# Reading a minibinder interface, mutation by mutation

The target is a bacterial BFN domain-containing protein.

Target sequence: MKEFKILSLMLVPNSGQYVVFLEEVDGARMVPIWIGVYEGNAILLQLQGEVMPRPMTHDLMINLTRVLGVEIERVVVNDLVDNTYYAVIEATFEGQHLSIDARPSDSMALAVRAGVPIYVHERVLEKGVAVLKPITEDELSSFKEELKKMRPEDFFRERGEEGGAAGETEA

Starting design, an 82-residue helical minibinder: MSEEFRRLQGQIRELIQEIRRRMPGLDEAQLRYYENMILRIAAAVIRKGEVSPEIIEVLRMLAELLQALLEEVKRRQRRARQ

Predicted starting complex, target first:
Amino acid sequence: MKEFKILSLMLVPNSGQYVVFLEEVDGARMVPIWIGVYEGNAILLQLQGEVMPRPMTHDLMINLTRVLGVEIERVVVNDLVDNTYYAVIEATFEGQHLSIDARPSDSMALAVRAGVPIYVHERVLEKGVAVLKPITEDELSSFKEELKKMRPEDFFRERGEEGGAAGETEA
Amino acid sequence: MSEEFRRLQGQIRELIQEIRRRMPGLDEAQLRYYENMILRIAAAVIRKGEVSPEIIEVLRMLAELLQALLEEVKRRQRRARQ
């Protein structure tokens, strides 16, 4: 498995979601993960060093682990199944290893609070759209030229013939 | 500029969602390709810390194409009801 860091979060307007961009520590790979607004805000508050007057949900979770003597060691985004990311929180309790199933969003919110590393398993990196490279200038220019050539009709070409498709007026 | 970038990203995603809702399965591979491209563009913006004028132009072109596609989808839906 490979270590990643949270590079940034982007709130996507009108979606009710953040995209978290994870960047590989010793490489060029990025993993975008869509998460809820509440969990995204929880991650941002911690990254920005904001201190709330009362513990929020993820603060409470950390407090609970401390009271119970559970030590969070790391979090792992460990699988991608049907476009859904899975994560595990790896911890120790009384010398025993614990693996706690979690949403990636909650696991990351806990990881930043506990100050522990985030990993992505190689199977996630192999399965996914997940190995998204930032677009290069040449690729952007090529995409621009591609868009200049596209028309709405091109999305329907496989369904019908181009000739005679002008009959949109029938009463 | 940062506001325009975020607005265009949201607009493009809304357009794709509406096209999928109205005509499920319409060239799904191409729509996924556009979704991936806007993520790759976003990743480049985040890494550089700035949004170039060319990125804004490309996103506007994509939004215009998808808006035109949505209008064509609506037009074909009206024909199917007749």

The site spans target strands bearing M10, F21 and W34, a loop around P134, and a helical stretch from E137 to F156. The structures and binding effects described here all come from computer prediction, not laboratory measurement. Each round mutates the best design so far, initially the starting design.

## Round 1: A44→E

Problem: Is predicted binding preserved, improved or reduced following A44→E in helix 2?

Solution: Preserved. Alanine rests on target P134, and glutamate also reaches I135. Meanwhile, binder R47 and K48 lose their salt bridges to target E23 and E137, suggesting that these are dispensable. A44 stays.

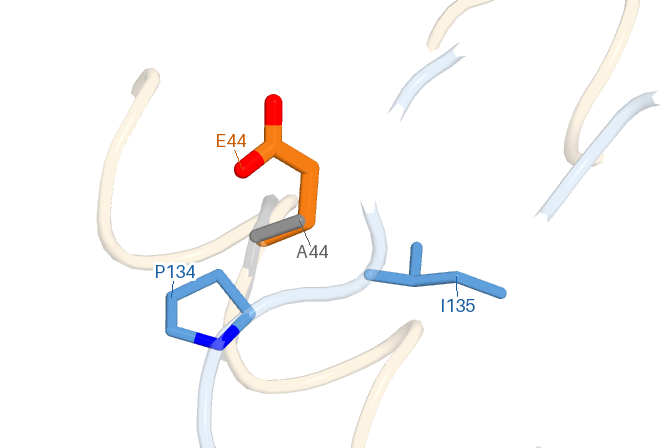
A44→E beside target P134 and I135, with the old side chain gray, the new one orange and target residues blue. Only one of the repeated predictions is pictured each time, with dashes for its possible hydrogen bonds; the description keeps to bonds found in a majority of the models.

## Round 2: L65→Y

Problem: Is L65→Y in helix 3 predicted to be deleterious to binding?

Solution: No, it is neutral. Both side chains touch target M150 and R151, but tyrosine trades F155 for P152. Binder Y34 moves from target F143, L147 and F155 to M150, so the larger ring seems to redistribute packing. L65 stays.

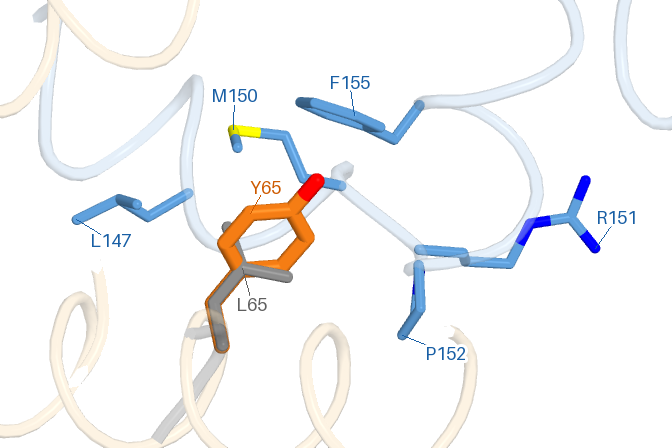
L65→Y near target M150, R151, P152 and F155.

## Round 3: I55→L

Problem: Tighter or looser predicted binding after I55→L in helix 3?

Solution: Neither, really. Isoleucine only grazes target L140, while leucine settles against it. The added hydrophobic contact brings no clear gain, and I55 stays.

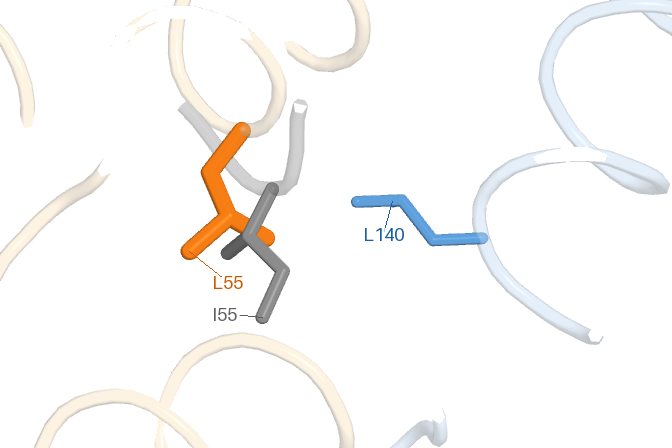
I55→L beside target L140.

## Round 4: I41→R

Problem: Which way does predicted affinity move with I41→R in helix 2?

Solution: Sharply downward. Isoleucine lies against target I135 and L140, but arginine keeps only I135. The binder shifts, and its R40 loses both packing and a backbone hydrogen bond with I135. A long, charged side chain probably fits this hydrophobic spot poorly. I41 stays.

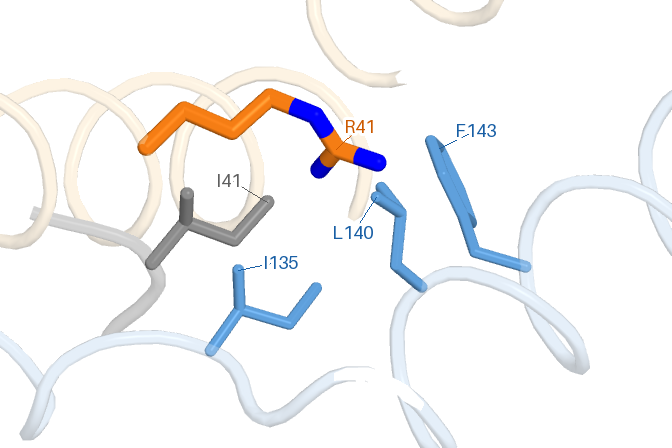
I41→R near target I135, L140 and F143.

## Round 5: A43→S

Problem: Does A43→S in helix 2 preserve, improve or reduce modelled binding?

Solution: It preserves it. Alanine touches target M30 and P134, and serine retains P134. Serine is probably small enough for its hydroxyl to be tolerated. A43 stays.

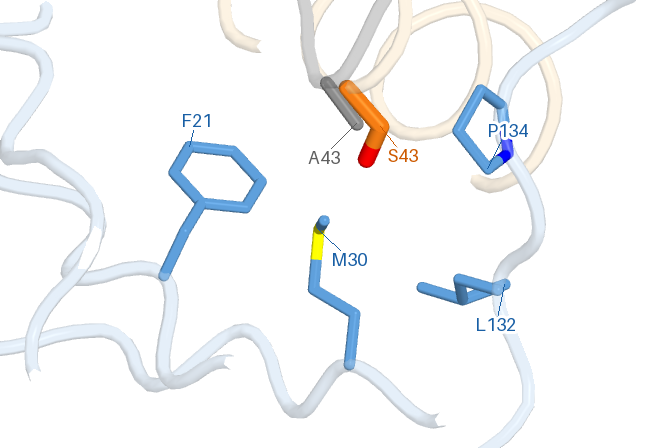
A43→S near target M30 and P134.

## Round 6: E14→R

Problem: Is E14→R in helix 1 expected to harm binding?

Solution: No, it is neutral. Glutamate hydrogen-bonds to target N14, whereas arginine merely brushes P13 and N14. Binder R13 gains a hydrogen bond to target Q17, which may compensate. E14 stays.

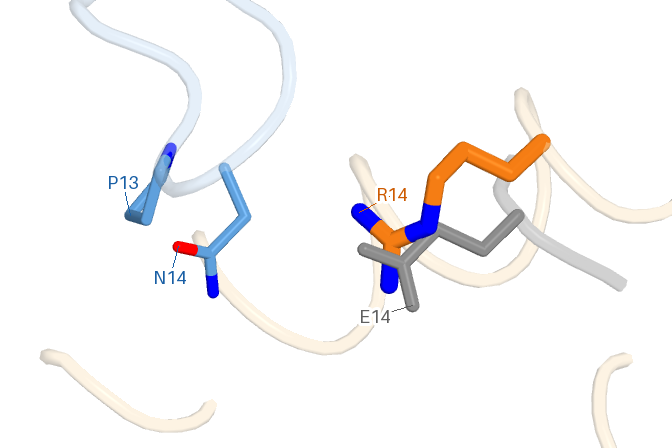
E14→R beside target P13 and N14.

## Round 7: I41→V

Problem: Is modelled binding tighter or looser after I41→V?

Solution: Neither. Like arginine, valine keeps target I135 and gives up L140, so losing L140 cannot by itself explain round 4. Being compact and hydrophobic is more likely what matters here. I41 stays.

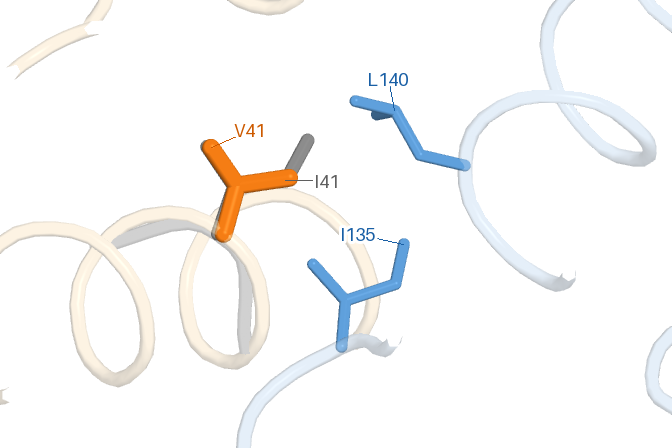
I41→V beside target I135 and L140.

## Round 8: R47→E

Problem: In which direction does R47→E in helix 2 move computed affinity?

Solution: Nowhere; it stays put. Reversing the charge removes the salt bridge to target E23 while keeping contact with P134. As in round 1, that bridge appears optional, perhaps because water competes for both charges. R47 stays.

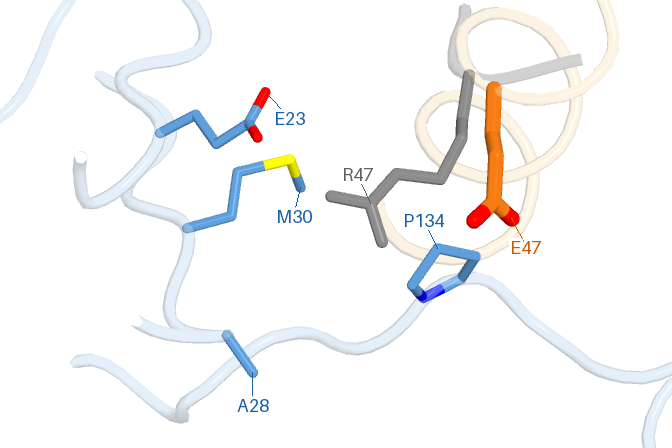
R47→E near target E23 and P134.

## Round 9: R47→Y

Problem: Is predicted binding preserved, improved or reduced following R47→Y?

Solution: Reduced. Tyrosine replaces the salt bridge with packing against target E23, M30 and P134, and the binder sits differently. Since glutamate loses the bridge harmlessly, the rigid, bulky ring is the likelier cause. R47 stays.

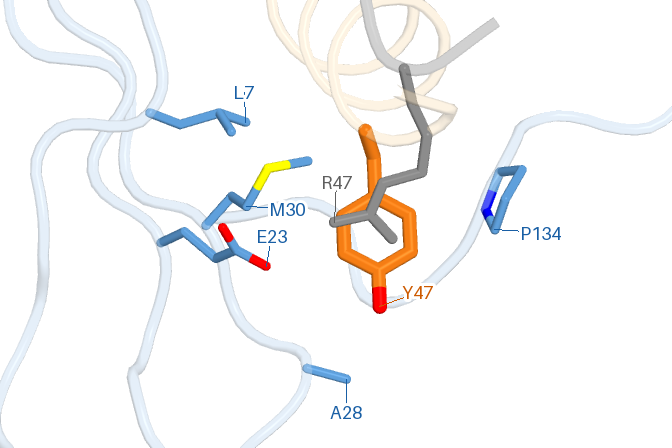
R47→Y near target E23, M30 and P134.

## Round 10: Y34→M

Problem: Is Y34→M in helix 2 deleterious to modelled binding?

Solution: No, it is neutral. Tyrosine touches target F143, L147 and F155, while methionine touches M150 and F155. This hydrophobic patch apparently accepts a flexible chain as readily as a ring. Y34 stays.

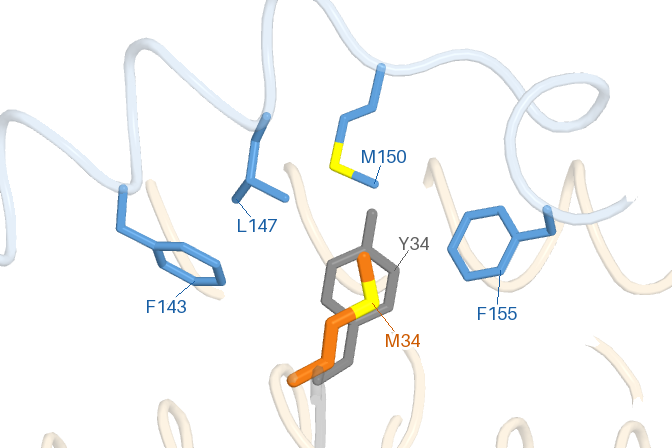
Y34→M among target F143, L147, M150 and F155.

## Round 11: A44→L

Problem: Tighter or looser predicted binding after A44→L?

Solution: Neither, really. Leucine exchanges alanine's contact with target P134 for one with I135. With glutamate also neutral, this position seems to have room to spare and little chemical preference. A44 stays.

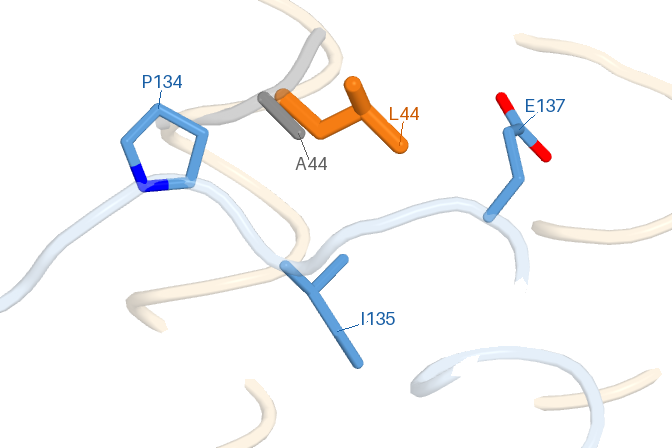
A44→L near target P134, I135 and E137.

## Round 12: V58→T

Problem: Which way does predicted affinity move with V58→T in helix 3?

Solution: Upward. Threonine resembles valine in shape and meets the same target residues, L140, F143 and K144. Elsewhere, binder L39 and A43 gain contact with target W34 and L132 respectively, while binder R40 leaves L132 and R47 leaves P134. A subtle resettling may help, but the contacts give no clear explanation. T58 is carried forward.

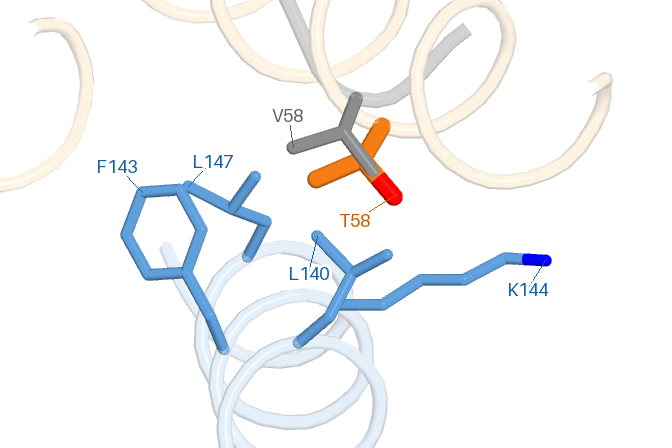
V58→T beside target L140, F143 and K144.

## Round 13: R47→K

Problem: Does R47→K preserve, improve or reduce computed binding?

Solution: It preserves it. In the best design so far, arginine forms a salt bridge with target E23 and a hydrogen bond to the backbone of A28. Lysine keeps the bridge and trades the hydrogen bond for contact with M30. Flexible, charged side chains seem interchangeable here. R47 stays.

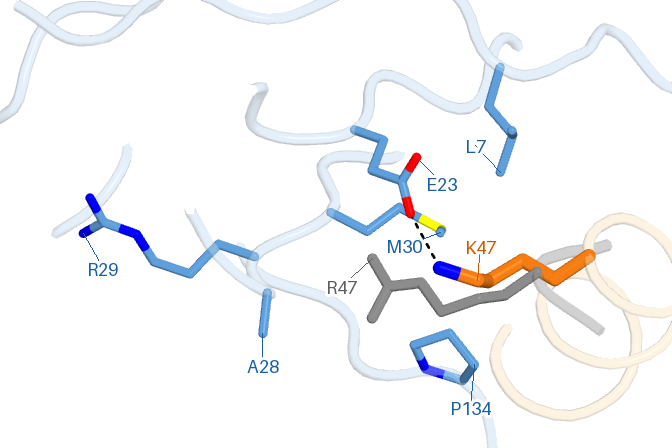
R47→K near target E23, A28 and M30.

## Round 14: Q9→M

Problem: Is Q9→M in helix 1 predicted to be deleterious to binding?

Solution: No; it is strongly advantageous. Yet glutamine rests against target M10, and methionine only skims M10 and V12. Binder L39, R40 and L62 gain contact with target P32, L132 and F143 respectively, while binder E14 loses its hydrogen bond to N14. A nonpolar side chain may suit this hydrophobic strand, though the local contacts do not explain so large a gain. M9 is carried forward.

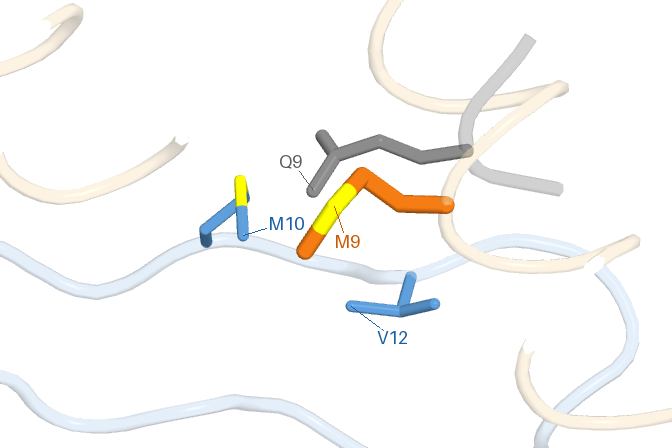
Q9→M beside target M10 and V12.

## Round 15: L39→Y

Problem: Is modelled binding tighter or looser after L39→Y in helix 2?

Solution: Tighter. Leucine touches target V19, P32, W34 and L132. Tyrosine keeps P32, reaches F21 and V129, and hydrogen-bonds to W34, so it probably benefits from pairing a ring with a polar tip. Binder M9 now presses on target M10, and binder R40 gains a hydrogen bond to the backbone of P134. Y39 is carried forward.

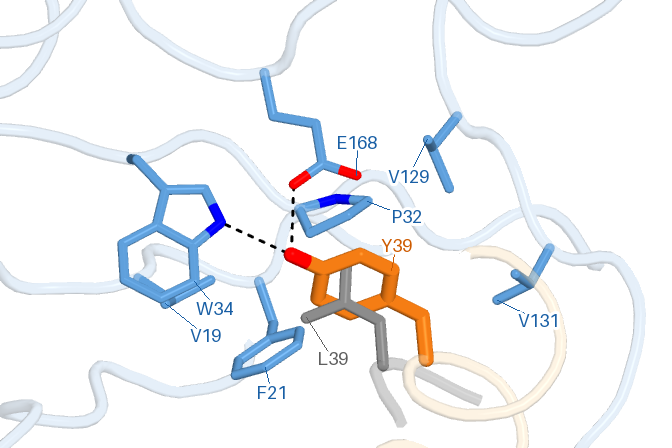
L39→Y among target F21, P32, W34 and V129.

## What this target wants

The best design overall combines V58→T, Q9→M and L39→Y. Its modelled interface is confident, and its predicted binding is far better than at the start.

Final sequence: MSEEFRRLMGQIRELIQEIRRRMPGLDEAQLRYYENMIYRIAAAVIRKGEVSPEIIETLRMLAELLQALLEEVKRRQRRARQ

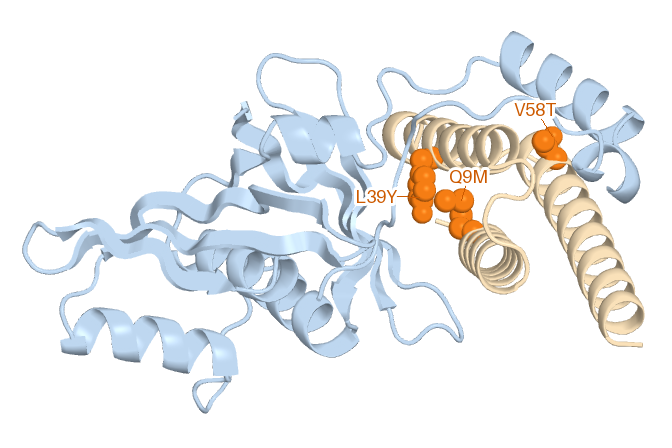
The final complex, with the target pale blue, the binder pale orange and the side chains that differ from the start as orange spheres.

Along the target's strands, the predictions favor methionine at binder position 9, near M10, and tyrosine at 39, against F21, P32 and W34. At the target's loop, they favor a compact hydrophobic residue at 41, beside I135. Binder R40, never mutated, hydrogen-bonds to that loop's backbone and forms a salt bridge with target E139.

Along the target's helical stretch, the predictions favor threonine over valine at binder position 58. Binder Y34, M37, L62, L65 and L69 cover the hydrophobic surface that includes target F143, L147, F155 and F156, with methionine tolerated at 34 and tyrosine at 65.

The substitutions tried at binder positions 14, 43, 44 and 55 make little predicted difference, and position 47 accepts either charge. The choices to avoid, according to the predictions, are tyrosine at 47 and especially arginine at 41, both of which change how the binder sits on the target.